# Designing a nanobody against a DUF2384 protein from Mycobacteroides chelonae

Target, a DUF2384 domain-containing protein: MASGAVDAEPSLDPREVVMAQARMILGDPLAALVNGSLSEPADSGQRDVQFMRSSVALAAFRLVAERNGEGLAKNWLISANGMADEAPVDLLYQGRYSDVMAAAETLVLSQ

Starting nanobody (VHH): QVQLVESGGGLVQAGGSLRLSCAASGFTLSNKVVYWYRQAPGKEREWVAAILGRGGSPRYADSVKGRFTISRDNAKNTVYLQMNSLKPEDTAVYYCNVEEISDNSPTKTYWGQGTQVTVSA

This is the structural model for those sequences.
């Protein structure tokens, strides 16, 4: 970036970048559900949890959306479905990140 | 036609309690994520709580955790927000919200009319 202070680029902190991406890509209501807040927590440990939740949510969303479209992917995030019998956002809240990714992969492979 | 109607707001002294209701018609809440938001005058709308459609874990904003409880009564197609230990900073219009996500059309957002909660010092 050559243009100095007028640069609209977001912060380089990966935790802030991924949260901004979650809000832009998923929309504020779903991002709030994934993260428990739309604002940056003061506690560094809570910021790490938000980073993990948003990162896994976006990775799973992109995988499903590539195959099935964004609407279905957002619906999938909030819907109980067969593999875990719980919605992916609830699995994210519980810290069950590998279960979320496995559910997304299974959905894509089953066509 | 989908309708969300909030009720249960009012004036209460600090430390008091209120129970808000969000009653739905035109669709079933039991399979939906239901959100509560609030908006104080001159401030941005703020997420407060959410409950998943299958009775999954409720979620709360840090500012209300431990004081507010969200719950669902599927027989009445209604979601509740029990608000305890109310503080003046809880003063706001409270809205329930359902976001209906569709594969081939823009996400539809449904809001109730809101119910005023006023907590006096």
């Amino acid at each position: 970036m050559a243009s100095g202070a007028v640069d609209a680029e977001p912060s380089l902190d990966p935790r802030e970048v991924v949260m901004a991406q979650a809000r832009m890509i998923l929309g504020d209501p779903l991002a709030a559900l994934v993260n428990g807040s739309l604002s940056e927590p003061a506690d560094s440990g809570q910021r790490d949890v938000q980073f993990m939740r948003s990162s896994v949510a976006l990775a799973a969303f992109r995988l499903v959306a590539e195959r099935n479209g964004e609407g279905l992917a957002k619906n999938w995030l909030i819907s109980a479905n067969g593999m875990a019998d719980e919605a992916p956002v609830d699995l994210l809240y519980q810290g069950r990140y590998s279960d979320v990714m496995a559910a997304a992969e299974t959905l894509v492979l089953s066509q | 036609q989908v309708q969300l109607v909030e009720s249960g707001g009012g004036l209460v002294q600090a430390g008091g309690s209120l129970r808000l209701s969000c009653a739905a018609s035109g669709f079933t809440l039991s399979n939906k994520v239901v959100y509560w938001y609030r908006q104080a005058p001159g401030k941005e709308r703020e997420w407060v709580a959410a409950i998943l459609g299958r009775g999954g874990s409720p979620r709360y904003a840090d500012s209300v955790k431990g004081r507010f409880t969200i719950s669902r009564d599927n027989a009445k197609n209604t979601v509740y927000l029990q608000m305890n230990s109310l503080k003046p900073e809880d003063t706001a219009v409270y809205y329930c919200n359902v976001e209906e996500i569709s594969d081939n059309s823009p996400t539809k957002t449904y809001w109730g009319q809101g119910t005023q909660v006023t907590v006096s010092a």

The site centers on helical parts of the target. Initially, the binder's CDR1 meets target Pro29, Leu33 and Ile78, CDR2 covers Leu33, Val89, Asp90 and Tyr93, and CDR3 reaches Pro29 and the stretch from Gly71 to Asn75. Framework Trp47 rests against target Ala32, Gly36 and Ser37.

Numbering is sequential along each chain, not by an antibody scheme. All structures and binding effects here are computed rather than measured. Each variant changes the binder and is compared with the baseline, the best design so far.

## The CDR2 rim and the CDR3 loop

R54L is predicted to destabilize the complex. Binder Arg54 only grazes target Ala80, yet with leucine there the nanobody cannot be placed reliably. So faint a contact doesn't explain the loss, and arginine stays.

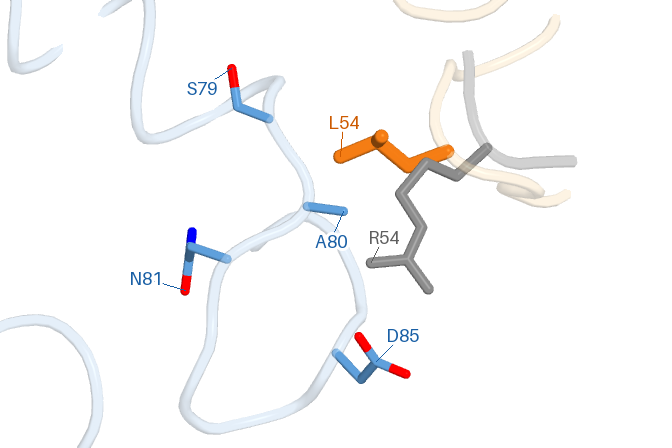
R54L overlaid on the baseline pose near target Ala80 and Asn81, with the old side chain gray, the new one orange and target residues blue. The close-ups each come from a single predicted structure, whose polar contacts are dashed; the text follows the consensus of the predictions, so the two can differ.

S102H, in CDR3, is predicted to stabilize the complex and becomes the baseline. Serine brushes target Gly71, and histidine brushes Leu72 as well. Nearby, binder Asp103 gains a hydrogen bond to target Asn75, while Ile101 loses contact with Gly71. The benefit may therefore come indirectly, from how the loop sits.

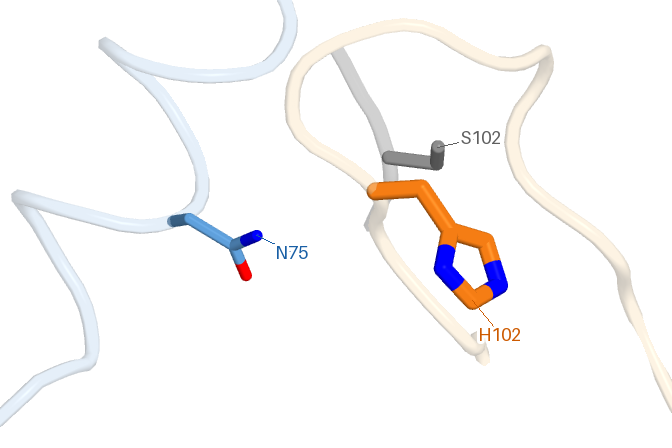
S102H beside target Asn75.

E99W, H102P and T107E together are predicted to stabilize the complex. Glu99 meets only target Pro29, whereas tryptophan also covers Leu30, Lys74 and Ile78, a largely greasy surface that plausibly suits a ring better than a carboxylate. Glu107 forms a salt bridge with target Lys74, where threonine had no lasting contact. Proline gives up histidine's light contacts.

The pose shifts, restoring binder Ile101 against Gly71 but costing the Asp103 hydrogen bond and the Trp47–Ala32 and Arg59–Leu33 packing. No single change can take the credit, and all three carry forward.

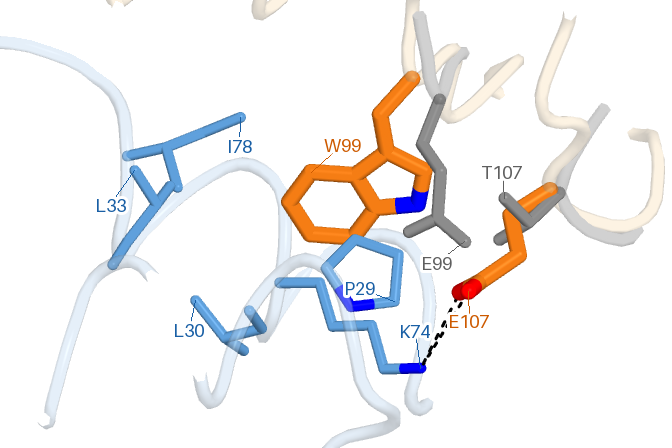
E99W and T107E with target Pro29, Leu30, Lys74 and Ile78.

Combining V33Y, W99F and I101H is predicted to destabilize the complex severely, and no dependable pose emerges. In the baseline, binder Val33 lies against target Leu33, Trp99 covers the greasy patch, and Ile101 sits along Gly71, Lys74 and Asn75. Crowding by tyrosine, a smaller ring at 99 or a more polar residue at 101 could each contribute. The set is dropped.

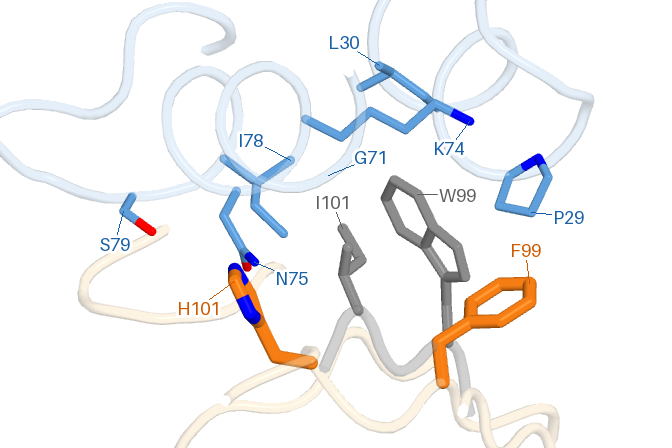
W99F and I101H overlaid on the baseline pose near target Pro29, Leu30, Lys74 and Ile78.

With I101F, D103R and S105G, the prediction is a more stable complex, and this variant becomes the baseline. Phenylalanine trades isoleucine's packing against target Gly71 and Asn75 for Leu30 and Ile78, keeping the Lys74 contact and the backbone hydrogen bond to Asn75. Arg103 lies against Asn75, which aspartate hardly reached. Position 105 has no persistent contact either way.

As the pose shifts, binder Trp99 gives up Leu30 and Ile78, so Phe101 seems to take over that patch. The binder's Trp47, Leu52 and Arg59 also pick up packing against target Ala32, Val89 and Leu33, respectively.

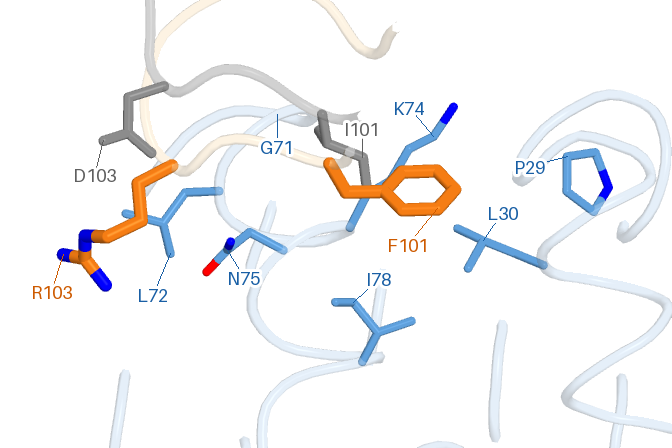
I101F and D103R with target Leu30, Lys74, Asn75 and Ile78.

## The surface around target Leu33 and Asp90

R59L is predicted to destabilize the complex strongly and is discarded. Binder Arg59 hydrogen-bonds to the backbones of target Leu33 and Val89, forms a salt bridge with Asp90, and lies against Leu33, Gly36 and Tyr93. Leucine can supply none of the polar interactions, which probably explains why the variant has no trustworthy pose.

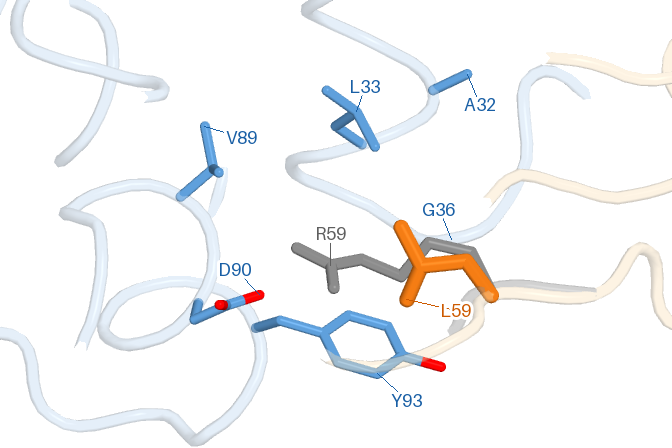
R59L overlaid on the baseline pose among target Leu33, Val89, Asp90 and Tyr93.

A large predicted destabilization follows from L52F, F101L and R103M together. Phe52 keeps leucine's contacts with target Leu33 and Val89 but loses Ile78. Leu101 adds packing against Asn75 but lacks phenylalanine's Leu30 contact and backbone hydrogen bond. Met103 touches Asn75, as arginine did.

The pose moves, pulling binder Val33 off target Leu33 and Ile78, and Trp47 off Ser37. These hydrophobic replacements apparently fit worse as a set, and none is kept.

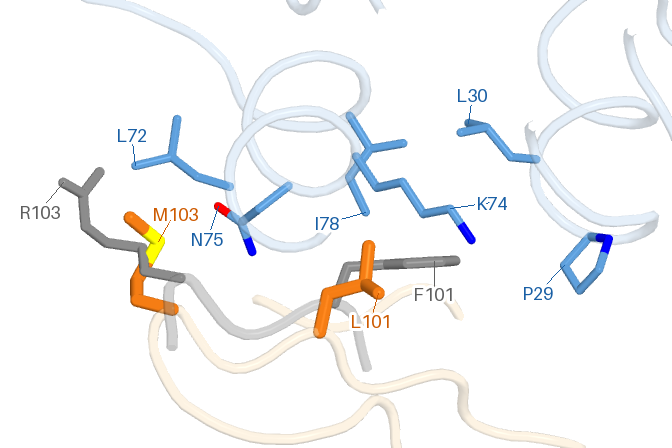
F101L and R103M near target Leu30, Lys74, Asn75 and Ile78.

L52I is predicted to leave the stability of the complex about the same. Isoleucine retains target Leu33 but loses Ile78 and Val89, while binder Ser57 gains a backbone hydrogen bond to Asp90. Those effects may offset each other. The baseline keeps leucine.

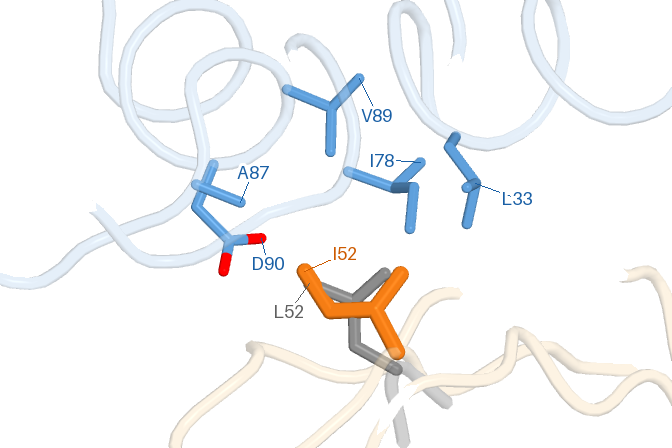
L52I with target Leu33, Ile78 and Val89.

R59K is predicted to destabilize the complex markedly. Lysine keeps the salt bridge with target Asp90 and the packing against Leu33 and Tyr93, but loses Gly36 and the hydrogen bonds to the target backbone. Binder Ser57 gains a hydrogen bond to Asp90, while Val33 and Tyr35 slip off Leu33 and Trp47 leaves Ser37.

Positive charge alone seems insufficient. Arginine's broad guanidinium group can donate hydrogen bonds in several directions, probably fixing the neighboring contacts in place, and it stays.

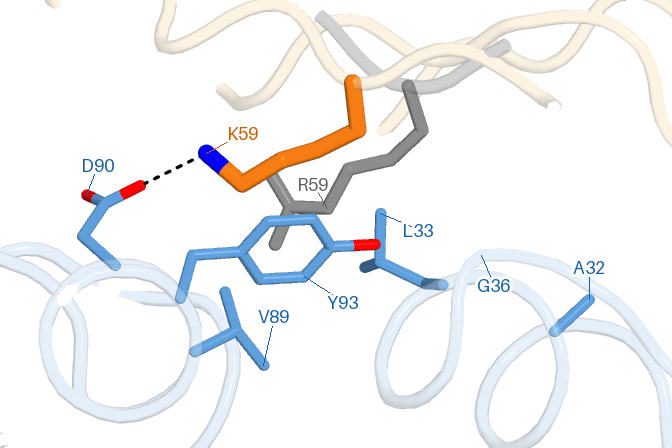
R59K among target Leu33, Gly36, Val89, Asp90 and Tyr93.

## Loop positions at the edge of the site

P102T is predicted to destabilize the complex greatly, leaving the binding mode unresolved. Binder Pro102 only skims target Gly71 and Asn75, so direct contacts don't account for this. Proline restricts the backbone and may help position Phe101 and Arg103, although earlier versions of the loop accommodate serine and histidine. The change is dropped.

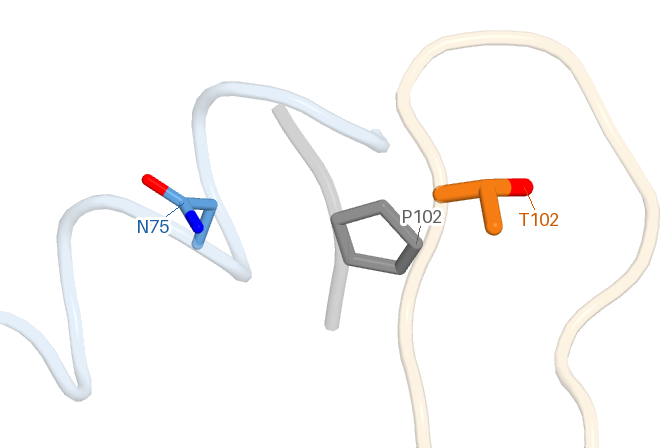
P102T overlaid on the baseline pose beside target Asn75.

For P102N, the prediction is likewise a much less stable complex. Again, no reliable pose replaces the one in which proline skims the target. Asparagine differs from threonine in shape and backbone preference, so their shared outcome suggests that losing proline matters in this loop. Pro102 remains.

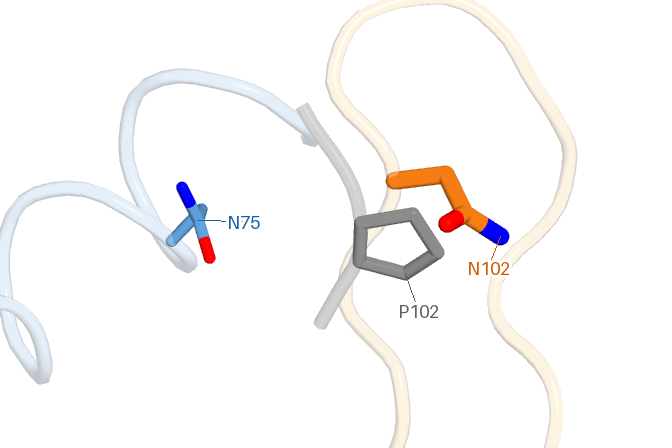
P102N beside target Asn75.

G56F, in CDR2, is predicted neither to stabilize nor to destabilize the complex appreciably. Glycine grazes target Asp90, and phenylalanine finds no lasting partner. Binder Ser57 gains a hydrogen bond to Asp90, while Tyr35 loses contact with Leu33. The extra bulk appears to go unused and is not adopted.

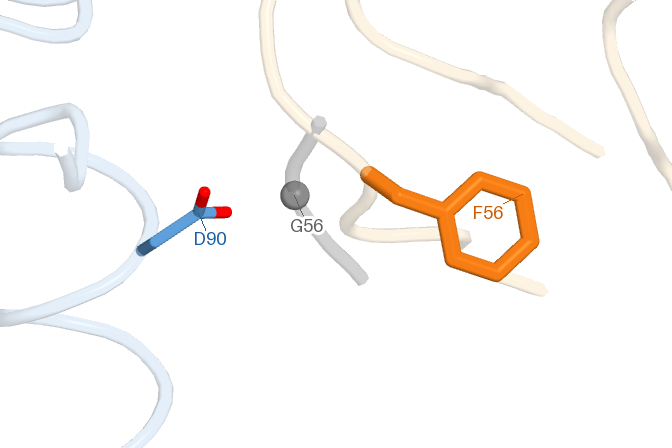
G56F near target Asp90.

## Across the three CDRs

W99Y, F101I and P102F are jointly predicted to destabilize the complex. Tyr99 adds target Leu30 to tryptophan's Pro29 contact. Ile101 keeps phenylalanine's partners and backbone hydrogen bond, adding packing against Asn75, and Phe102 skims the same residues as proline. The only contact lost is between binder Leu52 and target Ile78. The contacts explain little here, and the baseline stands.

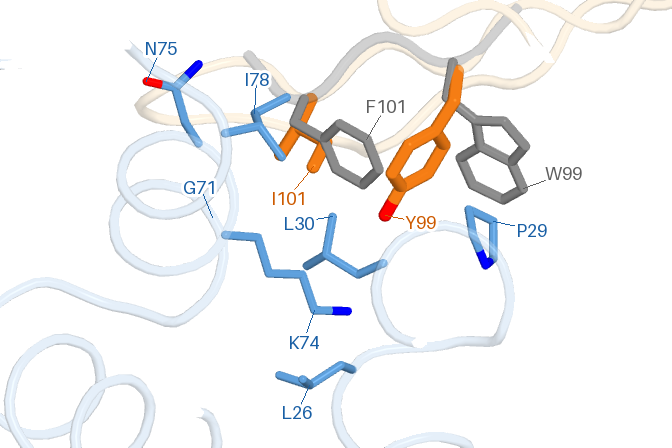
F101I and W99Y with target Pro29, Leu30, Lys74, Asn75 and Ile78.

The CDR2 combination L52Y, R54F and R59P is predicted to destabilize the complex drastically and yields no credible pose. It replaces the leucine lying against target Leu33, Ile78 and Val89, the arginine grazing Ala80, and the arginine paired with Asp90. Single changes at 54 and 59 are already unfavorable, so this says little about tyrosine at 52. All three are discarded.

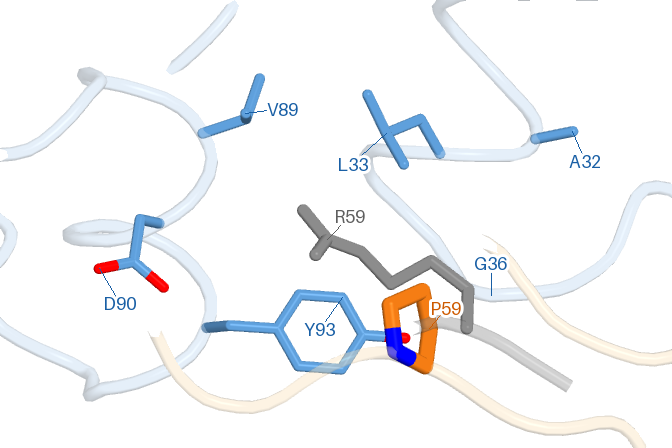
R59P among target Leu33, Val89, Asp90 and Tyr93.

W99Y and F101I, now with E107D, are predicted to destabilize the complex substantially. Tyr99 again adds target Leu30, but Ile101 loses it, keeping Lys74, Ile78 and the backbone hydrogen bond to Asn75. Asp107 preserves the salt bridge with Lys74. Elsewhere, binder Val33 leaves Ile78 and Arg103 leaves Asn75.

The shorter acid might pull the loop out of position, but it is never tested alone, and the earlier variant with W99Y and F101I also differs at 102. The baseline is retained.

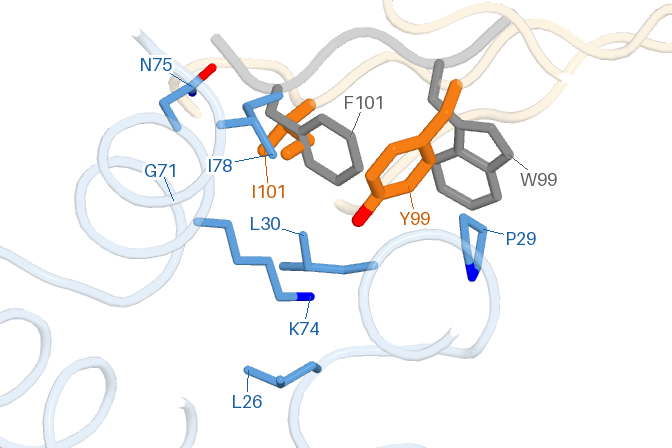
F101I and W99Y near target Pro29, Leu30, Lys74 and Ile78.

Y35R, S57G and R103K give a steep predicted destabilization, with no settled pose, and are rejected. Binder Tyr35 hydrogen-bonds to the backbone of target Pro29 and lies against Pro29 and Leu33. Ser57 brushes Asp90, and Arg103 rests on Asn75. Placing a charge against the nonpolar Pro29 and Leu33 is a plausible cause, though the other changes may contribute.

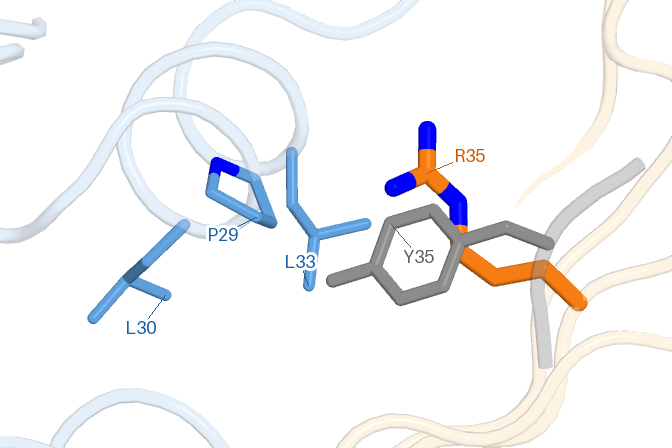
Y35R with target Pro29, Leu30 and Leu33.

L29S, in the binder's CDR1, is predicted to stabilize the complex and is kept. Neither leucine nor serine makes sustained contact with the target, and the only contact change is binder Tyr35 losing Leu33. The interface doesn't explain the gain, which might reflect an altered CDR1 conformation.

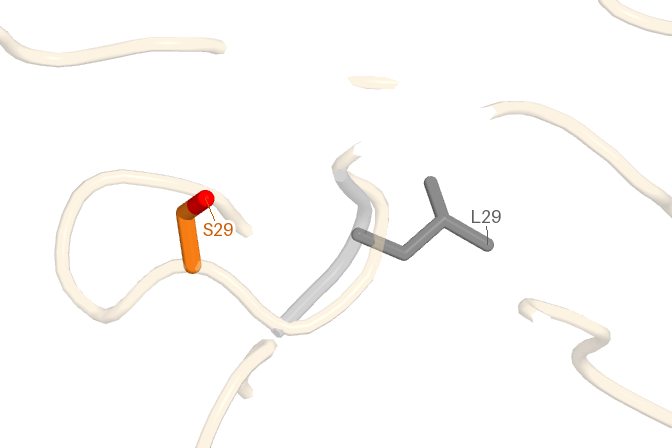
L29S, with the previous binder overlaid on the new pose and no target residue near enough to draw.

## What the target wants from a binder

The best design overall carries L29S, E99W, I101F, S102P, D103R, S105G and T107E. Its complex is predicted to be far more stable than the starting one, with a confidently modelled interface.

Final nanobody: QVQLVESGGGLVQAGGSLRLSCAASGFTSSNKVVYWYRQAPGKEREWVAAILGRGGSPRYADSVKGRFTISRDNAKNTVYLQMNSLKPEDTAVYYCNVWEFPRNGPEKTYWGQGTQVTVSA

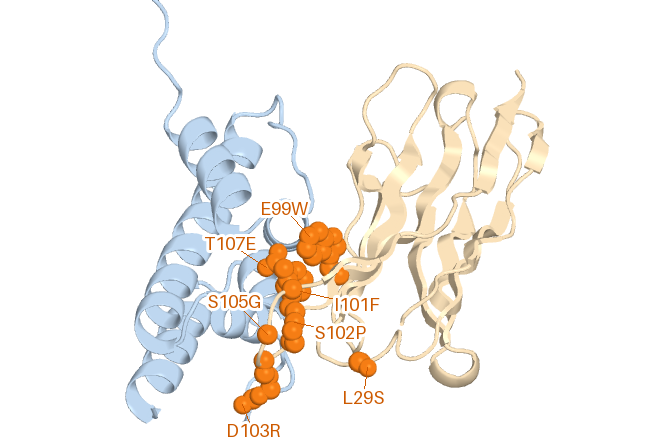
The final complex, with the target pale blue, the binder pale orange and side chains that differ from the start as orange spheres.

The predictions favor arginine at binder position 59, where it engages target Asp90 and the backbones of Leu33 and Val89. They also favor aromatic cover for the target's greasy patch: Tyr35 and Trp99 against Pro29, and Phe101 across Pro29, Leu30, Lys74 and Ile78. Aliphatic residues at binder 33 and 52 complete the packing around target Leu33, Ile78 and Val89, with framework Trp47 against Gly36 and Ser37.

At the edge, the favored design pairs Glu107 with target Lys74 and lays Arg103 against Asn75. Like the CDR3 aromatics, these are supported only in combination. Binder Ser29, Arg54 and Pro102 are preferred despite little or no direct contact.

The predictions argue against replacing Arg59, even with lysine, and against leucine at 54 or threonine or asparagine at 102. Combinations that shrink the rings at 99 or 101, or put larger rings at 33 or 52, also fare poorly, while added bulk at 56 brings no expected gain.